# Fitting a nanobody loop to an AraC family ligand binding domain

The surface this nanobody covers is a short strand and its neighboring loops, where exposed hydrophobic side chains surround an arginine. It belongs to an AraC family ligand binding domain-containing protein from Paraburkholderia tropica. All structures and effects described here are computed, not measured.

Target: PTRREPVMAHLRLPPADGIIEWHRHTWGQIACPRVGSIRVSAPGMMWIVPLWRAVWIPPGIDHQVVMLGHVEFHALYIEPGASPLPSDACSVIEVSDLMRVLTGSLAASTQASPRHRQLAMQLLLEEIRG

Starting nanobody: QVQLQESGGGLVQAGGSLRLSCAASGGTISNYGMAWFRQAPGKAREFAAGINWNGDSTDYEDSVKGRFTISRDNAKNTMYLQMNSLKPEDTAVYYCAAVYNPPNPRFLGPQEFDYWGKGTQVTVSS

Modelled complex:
Amino acid sequence: PTRREPVMAHLRLPPADGIIEWHRHTWGQIACPRVGSIRVSAPGMMWIVPLWRAVWIPPGIDHQVVMLGHVEFHALYIEPGASPLPSDACSVIEVSDLMRVLTGSLAASTQASPRHRQLAMQLLLEEIRG
Amino acid sequence: QVQLQESGGGLVQAGGSLRLSCAASGGTISNYGMAWFRQAPGKAREFAAGINWNGDSTDYEDSVKGRFTISRDNAKNTMYLQMNSLKPEDTAVYYCAAVYNPPNPRFLGPQEFDYWGKGTQVTVSS
Repeated sequence: PTRREPVMAHLRLPPADGIIEWHRHTWGQIACPRVGSIRVSAPGMMWIVPLWRAVWIPPGIDHQVVMLGHVEFHALYIEPGASPLPSDACSVIEVSDLMRVLTGSLAASTQASPRHRQLAMQLLLEEIRG
Repeated sequence: QVQLQESGGGLVQAGGSLRLSCAASGGTISNYGMAWFRQAPGKAREFAAGINWNGDSTDYEDSVKGRFTISRDNAKNTMYLQMNSLKPEDTAVYYCAAVYNPPNPRFLGPQEFDYWGKGTQVTVSS
């Protein structure tokens, strides 16, 4: 993500039972299953994340993601300072129908106008805020 | 499940060229972004070149710009890396990787890719 495009959505389609090994990055991430469940680990913490839940991982936090069987999930990449969520703690998010649809729309956005994508991103951030 | 297999590696003298191929099976790559990573002995695996799903956007690590060209032929379900003006420091195992319909090409880390080949050795002698 960038200052101009602070939220990017990306569909991940990993192999069944695959592992995204421990790593960190400078942007924040929300991991949002759409098929199956994932196990997300961070220092001293671990979550099983089913459908309609997601995990916020702040910028710079080491994490690992394990696919529990067949999994598809959206990764939301959020520029530091653009997230309505705390910069120092992972947290669990309840995923509304609107959040799910907006996330999917942004991940598939090659046909949407720049204005439409901007409005969808802004509404998604409001949904995440609660 | 997409499976990736590299070929085309080998031993080449400095200044020479090689063309690497990454053939996909078990699924089409037409909706996948693709990349080449390389890992020199004792070093971390690093991004070398990337290409988006339809081939209209590419990105390169600075040390290979102008010498390496990534391309794809979705009809043949294959990605390529043309490596020209090779140097001893290009010696590494080269891996192809894929991720579904990625964001715009940027330097993505290895954990942003879901499918990997087993690698092919490239050795450049002086």

Numbering runs sequentially along each chain, with no antibody scheme. The binder makes contact through its CDR3 loop. Its Y100 and P103 lie along the target's strand, E112 and D114 form salt bridges with target R12, and Q111 and Y115 meet the loops on either side. Each candidate is made from the baseline, the best design so far, and replaces it only if predicted to bind better.

## Around the target's arginine

With D114A, affinity for the target will probably fall sharply. The aspartate pairs with target R12 and rests against P14, while the alanine variant cannot be placed reliably. Losing the charge pair is the likely cause.

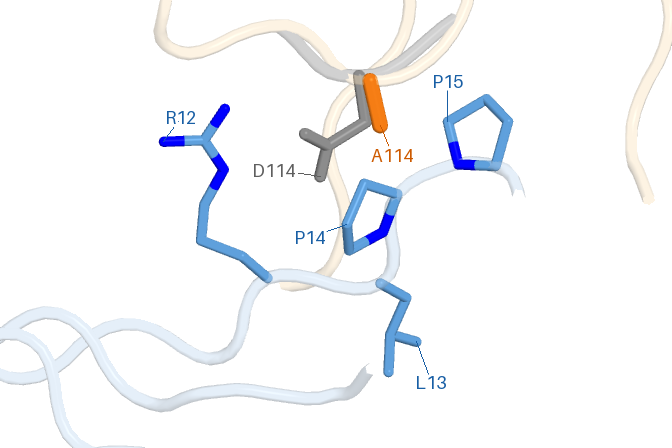
D114A laid onto the earlier pose near target R12 and P14, with the old side chain gray, the new one orange and target residues blue. Each close-up shows one of several predicted models, with close polar atoms joined by dashes; a bond that most other predictions lack is treated as absent in the text.

For Q111H+D114L+Y115R, the predicted consequence is a large loss. The original residues contact the target's R12, the L13 backbone and the I20 to H23 stretch, but the variant finds no dependable pose. Removing the acid at 114 may be enough, though the three changes cannot be separated.

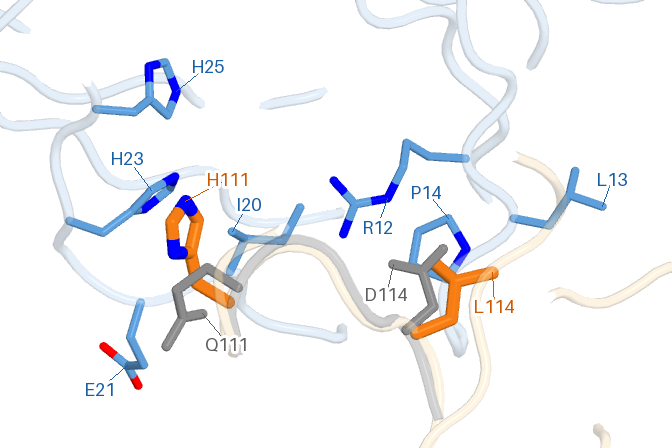
D114L and Q111H laid onto the earlier pose, with target R12, P14, I20 and H23.

## The middle of CDR3

Against the baseline, P105L is predicted to make a better binder, and it is carried forward. Neither residue touches the target consistently. Elsewhere, the binder's F107 gains contact with target W27, and Y100 loses target L11. Removing the proline may let the loop settle differently.

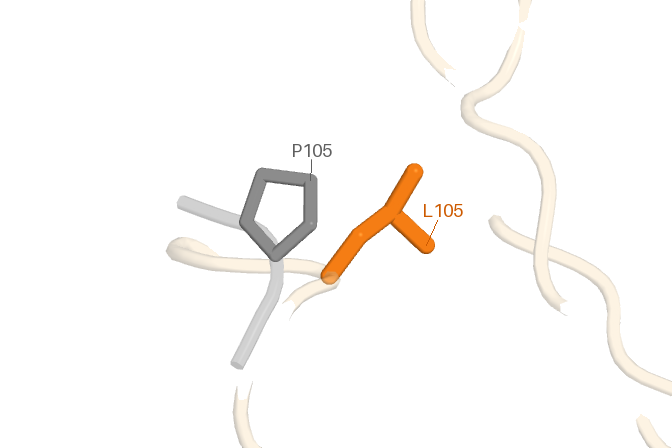
P105L, with no target residue close enough to draw.

The F107L variant is expected to bind about as tightly as the baseline. Phenylalanine leans on target W27 and leucine on M8, trading one hydrophobic partner for another.

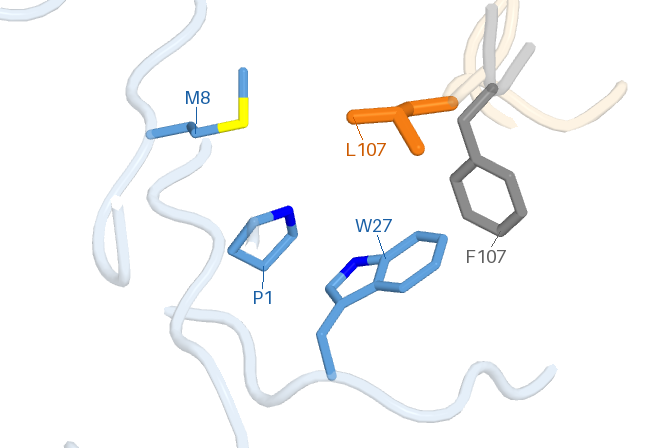
F107L with target P1, M8 and W27.

Modelled binding after F107M also remains comparable. Methionine keeps target W27 and adds P1 and Y77, while the binder's Y100 regains target L11. The extra contacts bring no clear benefit, so the baseline keeps F107.

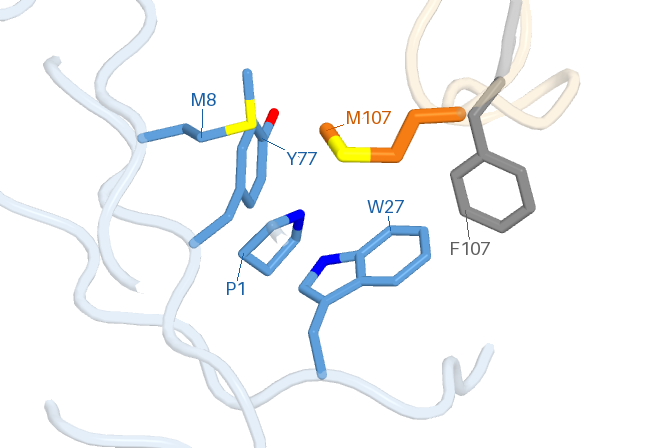
F107M with target P1, M8, W27 and Y77.

## The two flanks of CDR3

With E112D+D114E+Y115D, affinity will probably drop steeply. Both swapped acids still pair with target R12, but position 112 loses its hydrogen bond to target Y77, and the binder's Q111 loses its backbone bond to R12. D115 gives up the tyrosine's hold on target L13, P14 and P15. Salt bridges alone appear insufficient.

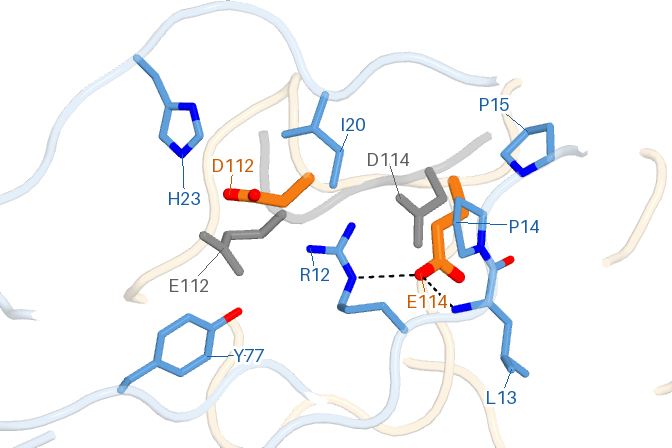
D114E and E112D with target R12, L13, P14 and Y77.

P102T+F113I+Y115N brings a predicted loss. Positions 102 and 113 only graze the target before and after, while N115 lets go of the target's L13 to P15 loop. The pose shifts, and the binder's Y100 leaves target H10 and L13 for A108. No single substitution can be blamed.

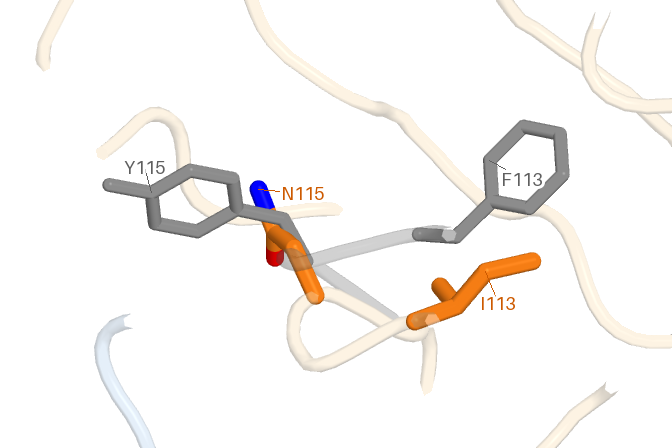
Y115N and F113I, with the old binder laid onto the new pose and no target residue close enough to draw.

D114T is predicted to leave a far poorer binder. Threonine is polar but cannot replace the salt bridge to target R12, and no convincing complex emerges. Together with the alanine result, this points to a need for negative charge.

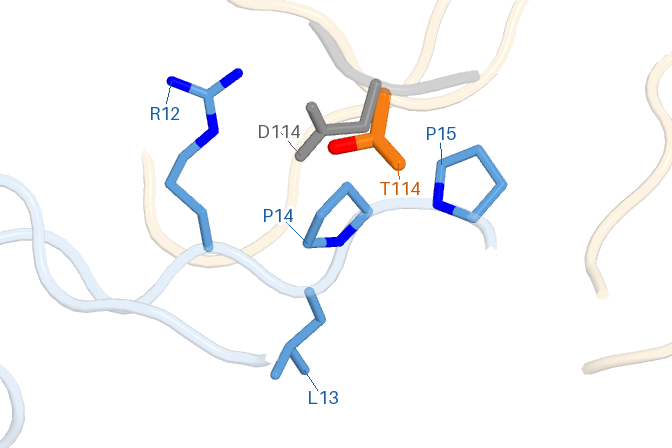
D114T laid onto the earlier pose, with target R12, L13, P14 and P15.

The Y100E+E112R+Y115F variant is expected to bind much less tightly. It has no reliable pose, so explanations are tentative. Judging from the old contacts, it puts an acid beside the target's hydrophobic L13, confronts R12 with another arginine, and removes the hydroxyl at binder position 115.

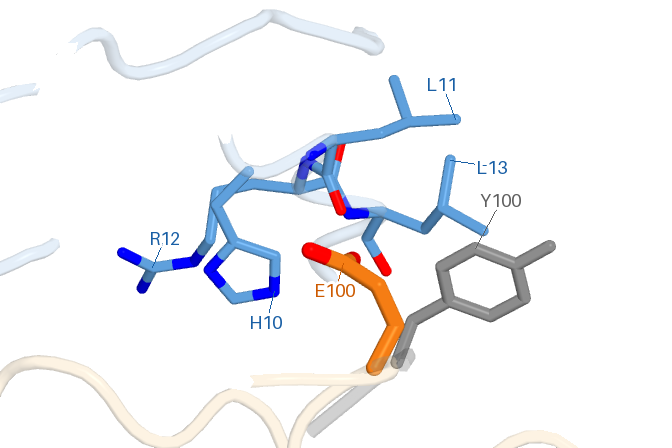
Y100E laid onto the earlier pose, with target H10, L11, R12 and L13.

## Along the strand and the adjoining loop

Modelled binding deteriorates after P103G. The proline ring sits against target M8 and H10, whereas glycine merely brushes H10. The binder also loses the backbone hydrogen bond from Y100 to target H10 and the F107 contact with target W27. Proline probably supplies both surface and stiffness.

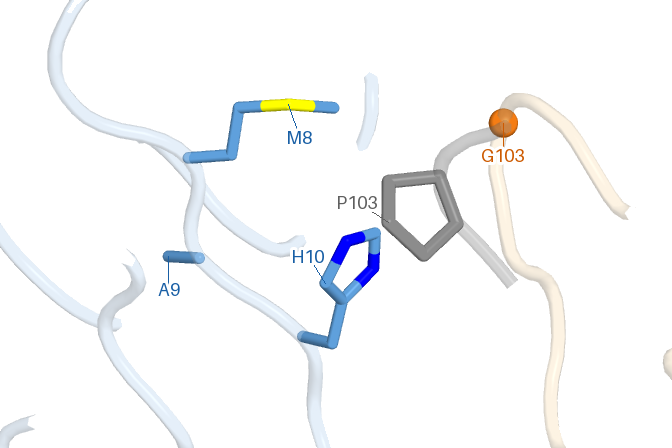
P103G with target M8, A9 and H10.

With Y115W, affinity will probably stay put, and the baseline stands. Like tyrosine, tryptophan hydrogen-bonds to the target's L13 backbone and covers P14 and P15. The binder's E112 loses its bonds to target R12 and Y77, and F107 loses target W27, at no evident net cost.

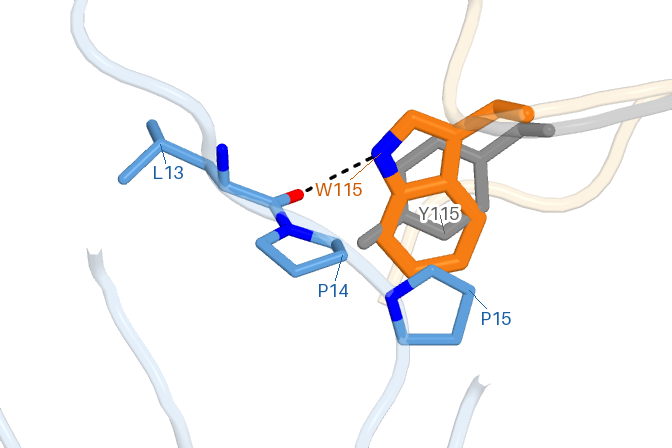
Y115W with target L13, P14 and P15.

For F107I+F113R+Y115D, the computed result is a large loss. The aromatic rings that meet target W27, P14 and P15 are gone, and a positive charge replaces a residue near R12. Any of these could matter, but the pose is too uncertain to tell.

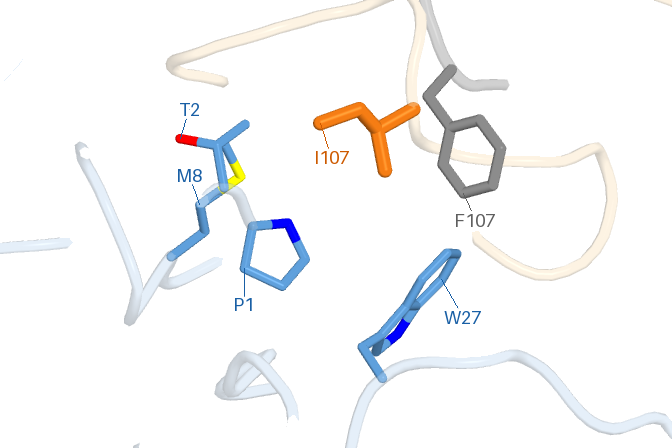
F107I with target P1, T2, M8 and W27.

Against the baseline, P102V is predicted to make a poorer binder. Valine presses more fully against target H10 than proline does, but the binder's P103 loses its contact with that histidine and Y100 its backbone bond to it. This proline may matter mainly for positioning its neighbors.

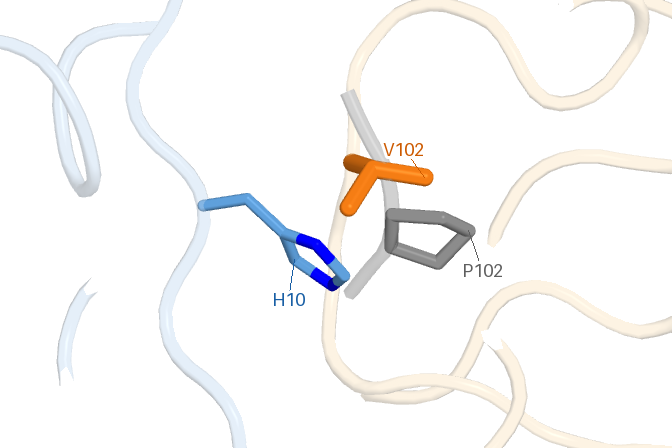
P102V beside target H10.

The Y100F+P102L+Y115L variant is expected to bind less tightly. F100 lies against target L11 and L13, and L102 against H10, but the backbone bond from position 100 to H10 again disappears. L115 also loses the tyrosine's contacts with target L13, P14 and P15, so the cause may be shared.

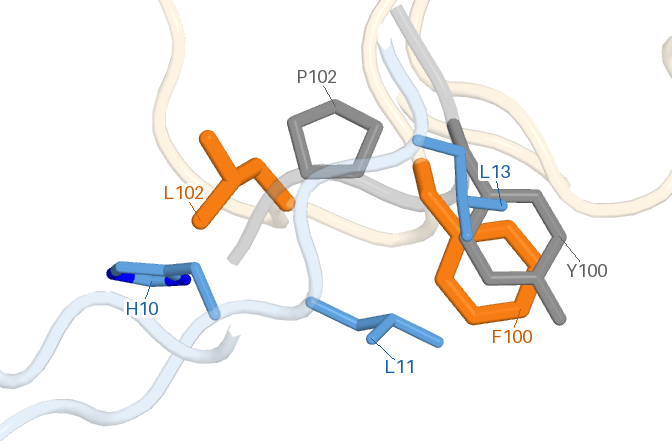
Y100F and P102L with target H10, L11 and L13.

Modelled binding deteriorates badly after Y100D. Tyrosine rests on target L13 and bonds through its backbone to H10, while aspartate only skims H10 and L11. A short, charged side chain seems ill suited to these leucines.

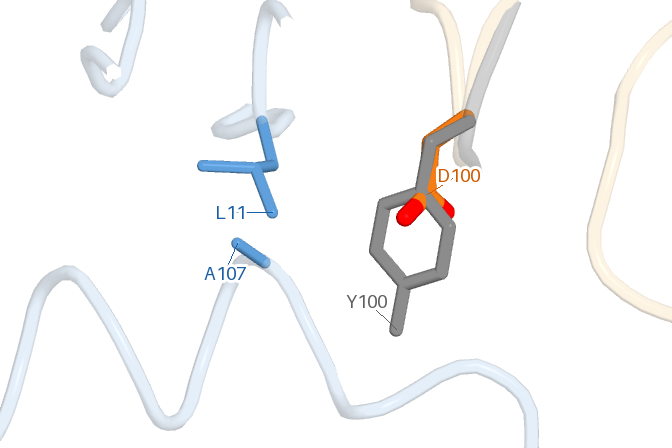
Y100D near target L11 and A107, with the old binder laid onto the new pose.

## The face around the target's H23, W27 and Y77

With Q111P, affinity will probably increase, making this the new baseline. Proline retains the backbone hydrogen bond to target R12 and the contact with H23, but gives up I20. The binder's E112 also loses its bonds to target R12 and Y77. The contacts do not explain the gain, though proline may hold the backbone in a useful shape.

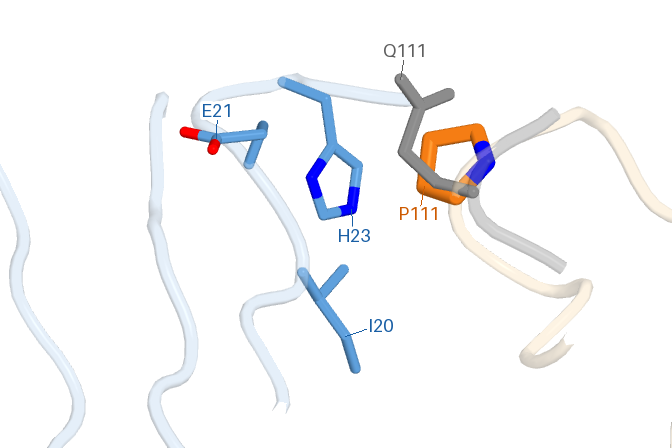
Q111P with target I20, E21 and H23.

V99A+F107L+Y115K brings a predicted gain and is carried forward. Position 99 still only brushes target H10. Position 107 moves from target T2 to P1 and M8, and K115 keeps the hydrogen bond to the target's L13 backbone without covering P14 and P15. The binder's N101, P102 and P103 gain contacts with the target's A107 backbone, H10 and Y77, respectively. F107L alone was neutral in an earlier baseline, and the credit here belongs to the set.

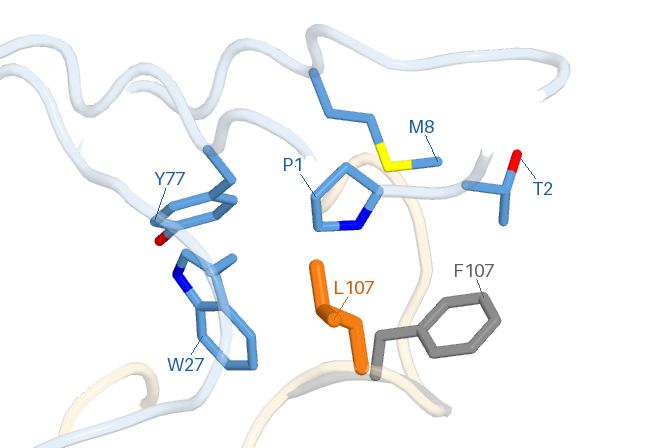
F107L with target P1, T2, M8, W27 and Y77.

Against this baseline, Y100F+L107V+L108I is predicted to leave a far poorer binder. F100 keeps the tyrosine's contacts with target H10, L11 and L13. V107 exchanges target P1 and M8 for W27, and I108 only grazes target Y77, which leucine meets squarely. The two beta-branched residues may fit poorly, but the missing hydroxyl cannot be excluded.

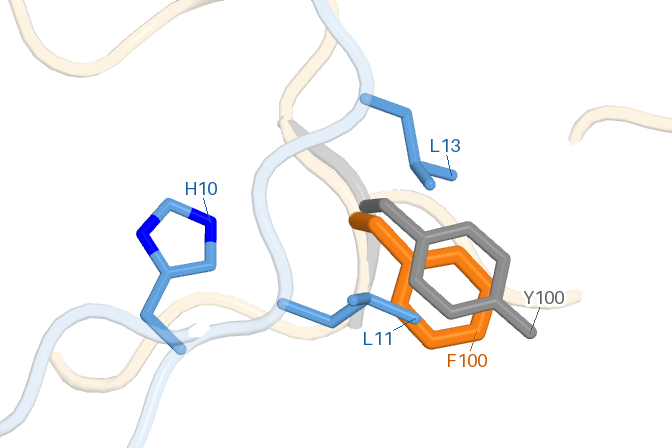
Y100F with target H10, L11 and L13.

## The whole interface

The best design carries V99A+P105L+F107L+Q111P+Y115K. It is predicted to bind far better than the starting nanobody, with a confidently modelled interface.

Final nanobody: QVQLQESGGGLVQAGGSLRLSCAASGGTISNYGMAWFRQAPGKAREFAAGINWNGDSTDYEDSVKGRFTISRDNAKNTMYLQMNSLKPEDTAVYYCAAAYNPPNLRLLGPPEFDKWGKGTQVTVSS

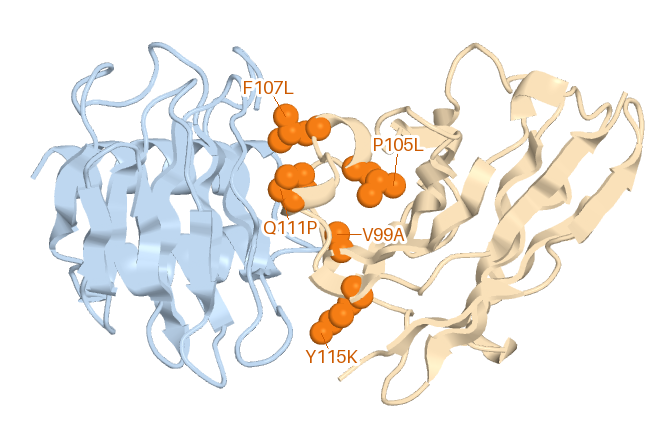
The final complex, with the target pale blue, the binder pale orange and the side chains that differ from the start as orange spheres.

The predictions favor an aspartate at binder position 114, paired with target R12, and a tyrosine at 100, lying against target L11 and L13 with its backbone bonded to H10. They favor prolines at 102 and 103 along the strand, another at 111 beside target H23, and leucine over proline at 105, away from direct contact.

Binder position 107 accepts phenylalanine, methionine or leucine near target M8 and W27, while L108 and E112 sit against target Y77. Position 115 appears to need a long hydrogen-bond donor that reaches the target's L13 backbone, as tyrosine, tryptophan and lysine do.

The clearest things to avoid are a neutral residue at binder position 114, an acid at 100, and replacing the prolines at 102 or 103. Short side chains at 115 and beta-branched ones at 107 or 108 are also suspect, though they appear only in combinations.